# Side-chain changes in a minibinder against a DUF4868 domain-containing protein

An exposed β-strand beside a hydrophobic patch poses two chemical problems at once: a binder has to satisfy the strand's backbone hydrogen bonds and cover the nonpolar surface, here bordered by charged side chains. A 67-residue minibinder faced such a site on a DUF4868 domain-containing protein from Eubacteriales. None of these binders was made or assayed, and all structures and binding effects were predicted.

Target sequence: MAGKSRKVSFYLLVLEKKEPIQGSRHKRFVPLKNDEIEEHFRSIYDNKMQSLSNGNKAISVNFSSGTDIVEVLDYTNHCAFVKIGQQNPSNTVALRDQETLETEEVPMAENQLLELFTYCLIDFETGIISYISISGAPRVSTIRTLFDHYFLHTESIVTKLAAIMQDDIISKLASKKTISKLEVEVAVPSDQILSELGVNPNSYDALQNVRTRTATYEVVGHRNKSIFENQSGFMELIGDIKSTLGENLLKLRANAKDENEQSQSYDLLQYSFTKTVNLERENIETIGANEFKEILETVYAENKNELLRYCHY

Starting binder: MIRIHVLPPPDSDAEYLIDFALNFAYFLIPYLRGKEIKSIDIEIDKSEEPLIIDIVIRLYTEEERRN

The predicted pose of the binder on its target:
């Protein structure tokens, strides 16, 4: 009997209302208060978002790649326990007898598709999402995608997610003599990012159907000169990149050295604040939603003060 | 210098990707040493699959600003 381990990562959730500025074509973004963010999730939990009798507290959107689903499984004490799923006809699972090696398909009704899923916990008092990584499950950005679908055009609300990072790597790089290169790789931006950059709304559907686009940015300085004038410029840019791109940020690396050393490359994404949790049993089928909820509550509570320190400087 | 390498899917419209690429580069520039753009060179290599788009943005050095 061996336990299974999974990684929990943490994100800061912010909802902003896009408001016109009188006499300007520019917009301003006003953060919603914590209780306003909470109200949007409570509306899902109270089944006020959909007229359909699905019996569950969920929202969904059909994409060409599959149906994305966000379900609020439990809501207590300013926290939501949320399931993030994707139904896709190409998902394949079979049952196999471990002794005979005989196999059979999972029985499914006509209306059913296999769902790959994971869970997260949202603390509305802090805005912190605790997200557990399960192979093949949707990214935490599914929350943003679905919220933008339901609220961007109807309420002018923009959803932002920013990974919480360990500050020690930023401090470590800031102490280096020279930062000679910065590498950024970006996936196809969300409609929100495209809108903020002034991309024509009529092109959004075409971009949505092509999901493999990337752009790699390589910023290179002159020999032995840092690409930044000072440490605070580097730290501010890294923060702004992460908050602007969120999960579309595929690579973030910096090359740095001290005097008389060779340049070394540092992966700034691998220094996301994460915790490894052990599942109680080896068999995933014996670990249900309640056990995942307890695991997320425990790891969040154990790390809450440290998370708040990283979020607030 | 900012070098941008865009890998669009084979049949995509590159105009939107170039527009995004340039706007994100403009986001980066205020944080960089030598904040003034000297040149922007855009090269599209259609002989490859997928299509390759290279953009090179050169910034003035402090020395070059005296010319």
């Amino acid at each position: 009997m061996a336990g299974k381990s999974r990684k929990v990562s943490f994100y800061l959730l912010v909802l902003e209302k896009k408001e016109p500025i009188q006499g300007s074509r520019h917009k301003r973004f006003v953060p919603l208060k914590n209780d306003e963010i909470e109200e949007h999730f409570r509306s899902i939990y109270d089944n006020k978002m959909q007229s359909l009798s699905n019996g569950n507290k969920a929202i969904s959107v059909n994409f060409s790649s599959g149906t994305d689903i966000v379900e609020v499984l439990d809501y207590t004490n300013h926290c939501a326990f949320v399931k993030i799923g994707q139904q896709n006809p190409s998902n394949t699972v079979a049952l196999r007898d471990q002794e005979t090696l005989e196999t059979e398909e999972v029985p499914m009704a006509e209306n059913q598709l296999l769902e790959l899923f994971t869970y997260c916990l949202i603390d509305f008092e802090t805005g912190i999402i605790s997200y557990i990584s399960i192979s093949g499950a949707p990214r935490v950005s599914t929350i943003r995608t679905l919220f933008d679908h339901y609220f961007l055009h109807t309420e002018s609300i923009v959803t932002k997610l920013a990974a919480i990072m360990q500050d020690d790597i930023i401090s470590k790089l800031a102490s280096k003599k020279t930062i000679s290169k910065l590498e950024v790789e970006v996936a196809v931006p969300s409609d929100q990012i495209l809108s903020e950059l002034g991309v024509n709304p009529n092109s959004y559907d075409a971009l949505q159907n092509v999901r493999t686009r990337t752009a790699t940015y390589e910023v290179v300085g002159h020999r032995n000169k840092s690409i930044f004038e000072n440490q605070s410029g580097f730290m501010e840019l890294i923060g702004d990149i992460k908050s602007t791109l969120g999960e579309n940020l595929l690579k973030l690396r910096a090359n740095a050295k001290d005097e008389n050393e060779q340049s070394q490359s540092y992966d700034l994404l691998q220094y996301s604040f994460t915790k490894t949790v052990n599942l109680e049993r080896e068999n995933i089928e014996t670990i249900g939603a309640n056990e995942f909820k307890e695991i997320l509550e425990t790891v969040y509570a154990e790390n809450k003060n440290e998370l708040l320190r990283y979020c607030h400087y | 210098m900012i070098r941008i390498h865009v890998l669009p899917p084979p049949d995509s419209d590159a105009e939107y990707l170039i527009d995004f690429a340039l706007n994100f580069a403009y986001f980066l520039i205020p944080y960089l040493r030598g904040k003034e753009i000297k040149s922007i060179d855009i090269e599209i290599d259609k002989s490859e699959e997928p299509l390759i788009i290279d953009i090179v943005i050169r910034l003035y050095t402090e020395e070059e600003r005296r010319n």

In the starting model, the binder's first strand paired with the target strand from Thr214 to Val220. Its first helix lay against target residues including Tyr217 and Leu237, and the following loop reached the target's Ser226 to Glu229. Each mutant was compared with the parent, meaning the best design at that point.

## G34E

G34E was predicted to diminish binding sharply. The binder's loop residue Gly34 had only grazed target Glu229, and the mutant could not be placed reliably on the target. Glutamate may have repelled Glu229, or the loop may have needed glycine's backbone freedom.

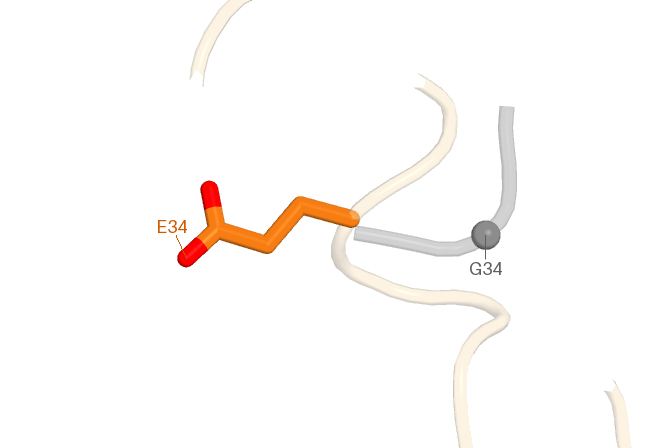
G34E is shown with the old residue gray and the new one orange; target residues, blue in close-ups, are too distant to be drawn here. Here and below, any dashes link polar atoms that lie close in one sampled model; the text counts only contacts that most of the models share.

## Y31Q

The Y31Q mutant scored far below the parent. From the binder's first helix, Tyr31 had rested against target Glu236 and Leu237 and hydrogen-bonded to Asp240. No dependable binding mode emerged with glutamine, which can form hydrogen bonds but probably lacked the ring's reach and packing surface.

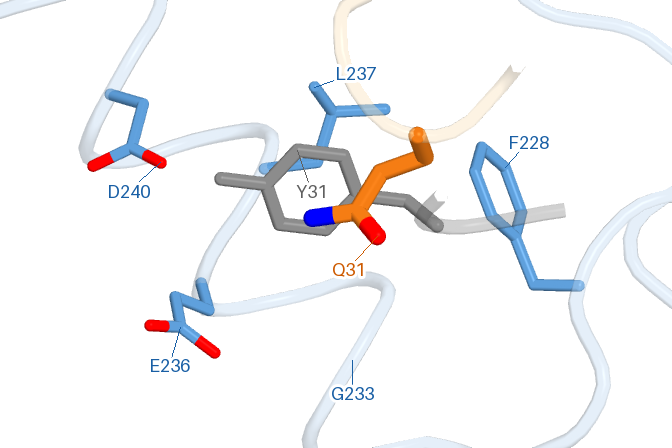
Y31Q is shown with target Phe228, Gly233, Glu236, Leu237 and Asp240.

## I4H

Predicted affinity decreased steeply with I4H. Ile4, on the binder's pairing strand, had packed against target Tyr217, whereas the histidine mutant's placement was uncertain. A polar imidazole was presumably a poor substitute for a hydrophobic, β-branched residue well suited to a strand.

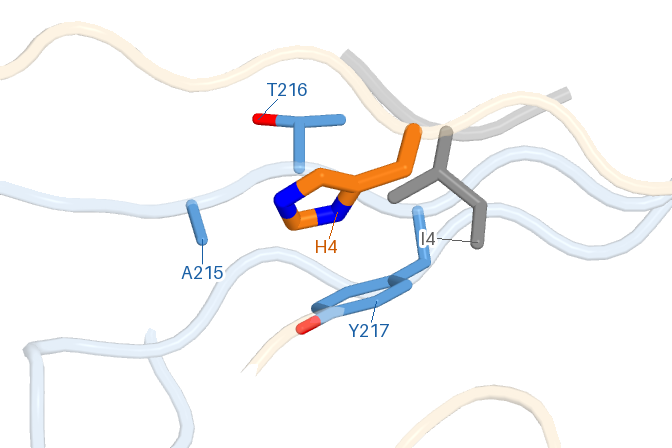
I4H is shown beside target Ala215, Thr216 and Tyr217.

## L28M

L28M was predicted to boost binding, and this mutant became the parent. In the binder's first helix, Leu28 had contacted target Leu237. Methionine kept that contact and also reached target Tyr217 and Val219, while binder Leu32 gained packing against target Phe228. The longer, unbranched chain seemed able to bridge the target's helix and strand.

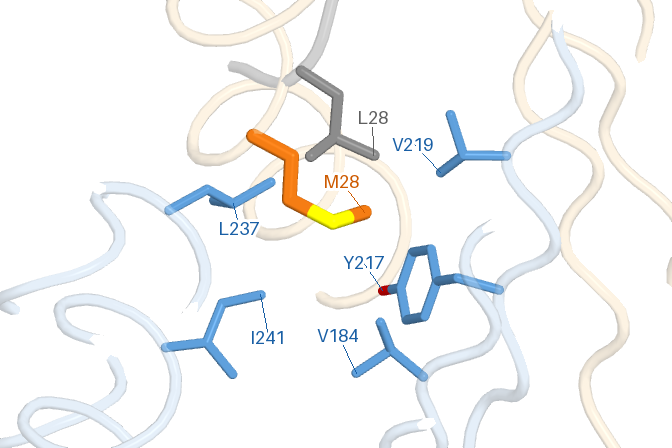
L28M is shown among target Val184, Tyr217, Val219, Leu237 and Ile241.

## F27V

F27V was predicted to be strongly deleterious. In the parent's helix, Phe27 had lain against target Leu197, Asp240 and Ile241; with valine, no trustworthy complex was obtained. Valine was probably too short to cover that surface, and its β-branching is also unfavorable in helices.

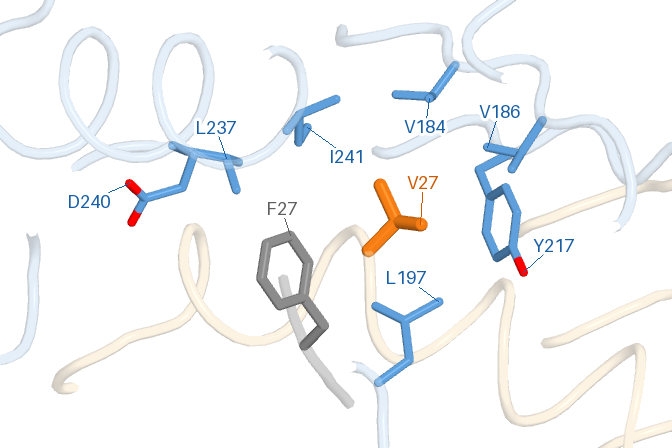
The F27V mutant is laid onto the parent's pose, with target residues including Leu197, Asp240 and Ile241.

## E62N

E62N was predicted to be neutral and was not kept. Glu62, in the binder's second helix, had sat near the like-charged target Glu229, which asparagine only brushed. Removing the charge brought no clear benefit, suggesting that any repulsion was weak.

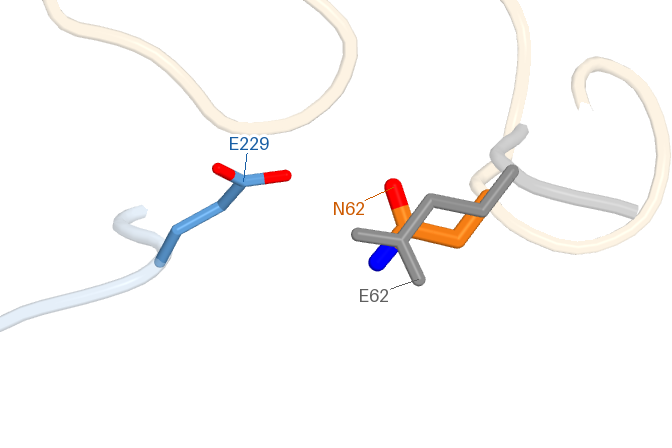
E62N is shown with target Glu229.

## M28F

With M28F, predicted affinity decreased, so methionine stayed. Phenylalanine met the same target residues, Tyr217, Val219 and Leu237, but packing was lost between binder Tyr31 and target Asp240 and between binder Leu32 and target Phe228. Taken with the leucine result, this suggested that the position favored reach combined with flexibility.

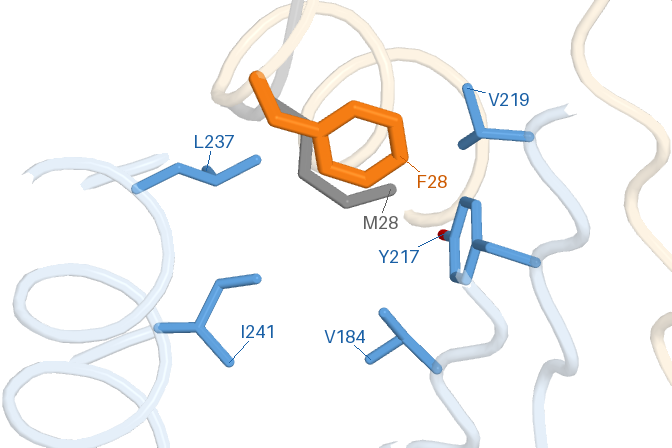
M28F is shown among target Val184, Tyr217, Val219, Leu237 and Ile241.

## L32F

The L32F mutant scored above the parent and replaced it, carrying L28M along. The binder's loop residue Leu32 had touched target Val219 and Phe228, and phenylalanine added Ile227 and Leu237. Binder Met28 lost its packing with target Val219, as did binder Tyr31 with target Asp240, but fuller coverage of this hydrophobic patch apparently outweighed those losses.

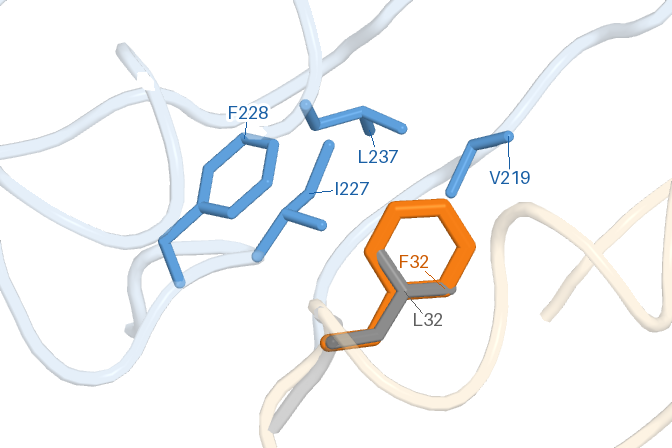
L32F is shown against target Val219, Ile227, Phe228 and Leu237.

## I2N

A large decrease in predicted affinity followed I2N. Binder Ile2 had packed against target Val219, while asparagine found no stable partner. The binder shifted: its Met1 and Arg3 lost their backbone hydrogen bonds to target Val220 and Glu218, and its Ile4 left target Tyr217. Binder Ile53 now paired with target Thr216. The isoleucine had probably helped hold the first strand in register.

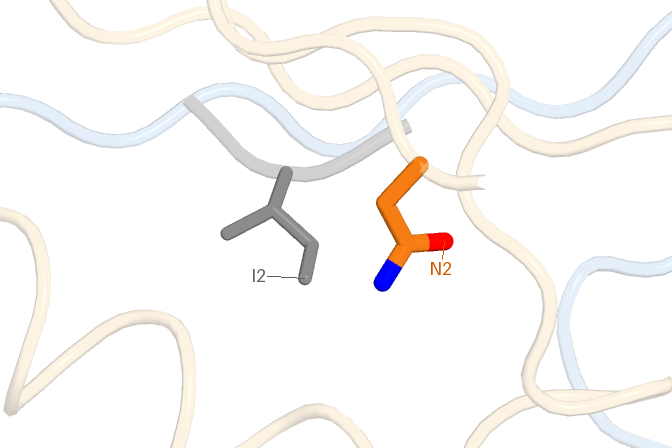
I2N is shown with the parent laid onto the new pose and no target residue near enough to draw.

## R3N

R3N was predicted to diminish binding. Like arginine, asparagine at this binder strand position paired through its backbone with target Glu218, and it added another hydrogen bond to that residue. Elsewhere, binder Met28 lost contact with target Ile241. The extra bond may not have repaid the loss of positive charge near Glu218, or asparagine's weaker strand preference.

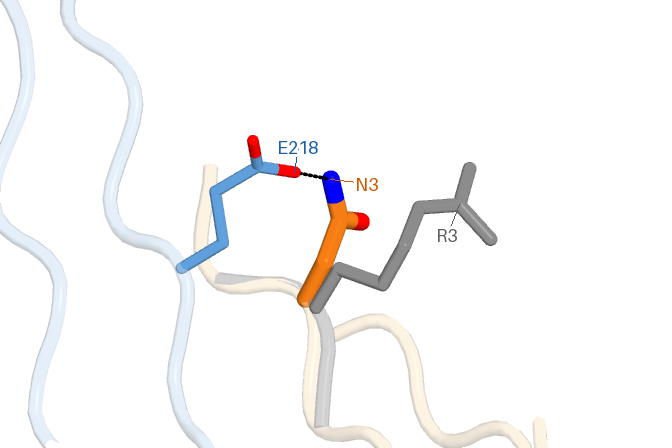
R3N is shown beside target Glu218.

## P8A

Predicted affinity increased with P8A, which joined L28M and L32F in the parent. At the end of the binder's first strand, Pro8 had scarcely reached target Arg213, whereas alanine packed against it.

Nearby contacts rearranged as well. Binder Pro9 traded target Val210 for Thr212, and binder Leu17 gained target Val188. Binder Tyr16 left target Ser203 and Ala206 and hydrogen-bonded to the backbone of target Pro189. A small residue free of proline's ring constraint plausibly let this region settle into a better fit.

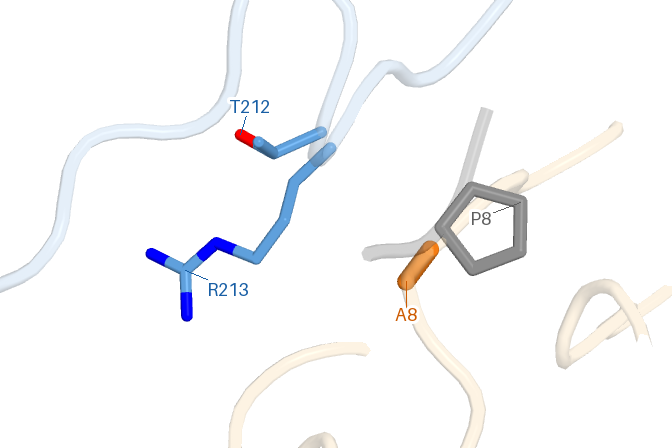
P8A is shown with target Thr212 and Arg213.

## A8D

The A8D mutant scored far below the parent. Despite its opposite charge, aspartate made only marginal contact with target Arg213, where alanine had packed. The contacts that binder Pro9, Tyr16 and Leu17 had gained with alanine disappeared, and Tyr16 moved to target Ser203, Ala206 and Leu207. Stripping water from a carboxylate may have made close packing too costly.

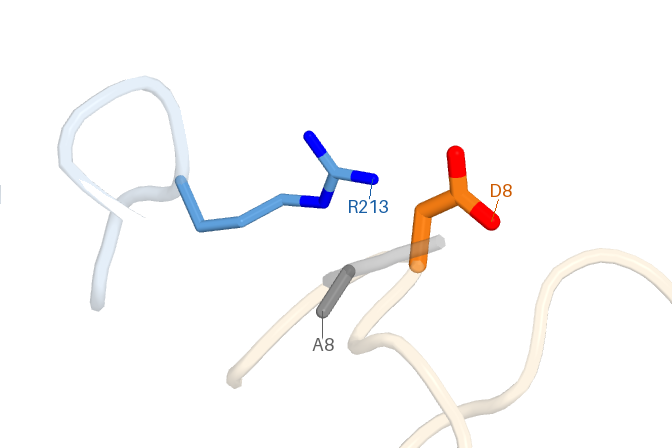
A8D is shown near target Arg213, with the parent laid onto the new pose.

## K35R

K35R left predicted affinity essentially unchanged, and lysine was retained. Both side chains merely skimmed target Glu229 from the binder's loop, so exchanging one positive group for another probably mattered little. A new contact between binder Tyr31 and target Phe228 brought no evident gain.

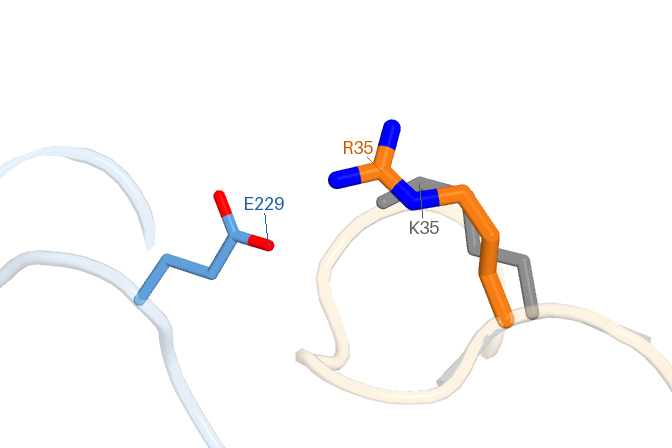
K35R is shown with target Glu229.

## L7W

The L7W mutant scored about level with the parent and was not carried forward. Tryptophan preserved the binder strand's backbone hydrogen bond to target Thr214 and added packing against target Thr212. This position seemed to contribute mainly through its backbone, which both residues supplied.

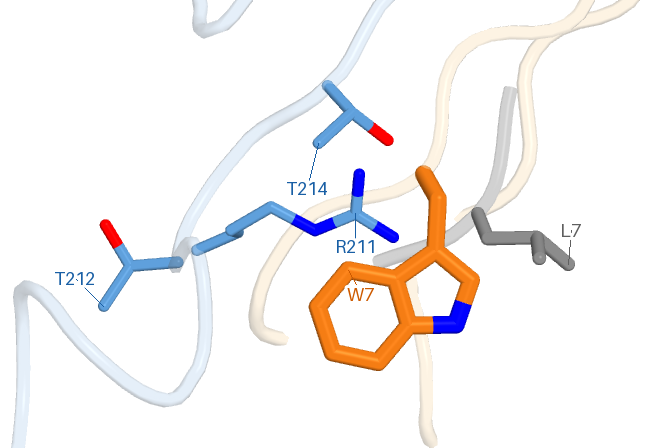
L7W is shown beside target Arg211, Thr212 and Thr214.

## F32Y

F32Y was predicted to be deleterious. In the binder's loop, tyrosine kept phenylalanine's contacts with target Val219 and Phe228 but lost Ile227. New packing of binder Tyr31 against target Phe228 and Gly233 did not compensate. The added hydroxyl was likely hard to accommodate in a patch that had accepted leucine and favored phenylalanine.

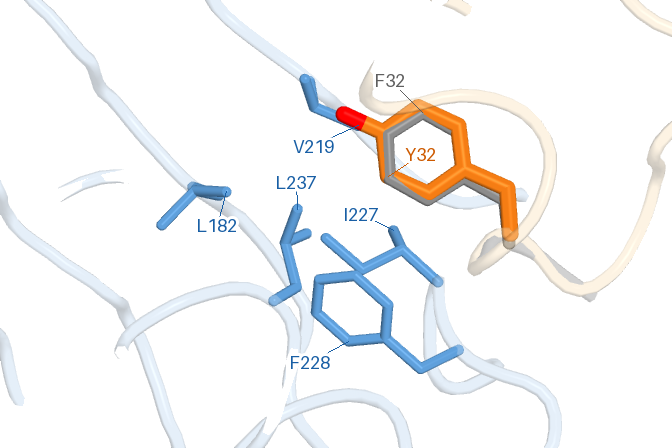
F32Y is shown among target Leu182, Val219, Ile227, Phe228 and Leu237.

## A8Y

Predicted affinity decreased with A8Y. Tyrosine made only glancing contact with target Arg213, in place of alanine's packing. Binder Leu7 lost its backbone hydrogen bond to target Thr214, while binder Pro9 and Tyr16 lost their respective contacts with target Thr212 and Pro189. The bulky ring may have pried this end of the strand away.

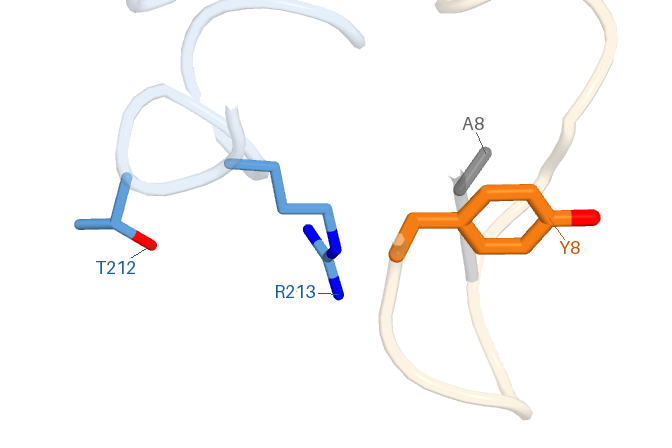
A8Y is shown with target Thr212 and Arg213.

## The design with P8A, L28M and L32F

The best design overall combined P8A, L28M and L32F, and it scored far above the starting binder.

Final binder: MIRIHVLAPPDSDAEYLIDFALNFAYFMIPYFRGKEIKSIDIEIDKSEEPLIIDIVIRLYTEEERRN

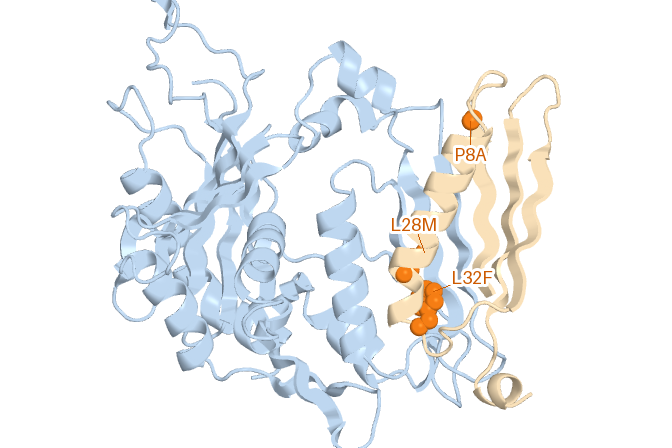
The final complex is shown with the target pale blue, the binder pale orange and the side chains changed by P8A, L28M and L32F as orange spheres.

## What this target wanted from a binder

The predictions favored a binder strand whose Met1, Arg3, His5 and Leu7 paired through their backbones with target Val220, Glu218, Thr216 and Thr214. Hydrophobic Ile2 and Ile4 on the binder supported that pairing, and small, nonpolar alanine was the best residue tried at position 8.

On the binder's helix, the models favored broad hydrophobic coverage: aromatic Phe27, flexible Met28, and Tyr31 with its hydrogen bond to target Asp240. Binder Phe20 and Phe24 also packed into the site, though neither was varied. In the binder's loop, a nonpolar ring at position 32 and glycine at 34 were preferred, flanking Arg33 and its hydrogen bonds to the target backbone.

The predictions disfavored polar replacements at binder positions 2 and 4, asparagine at 3, aspartate or tyrosine at 8, loss of the ring at 27 or 31, phenylalanine at 28, a hydroxyl at 32 and glutamate at 34. The changes tried at positions 7, 35 and 62 made little computed difference.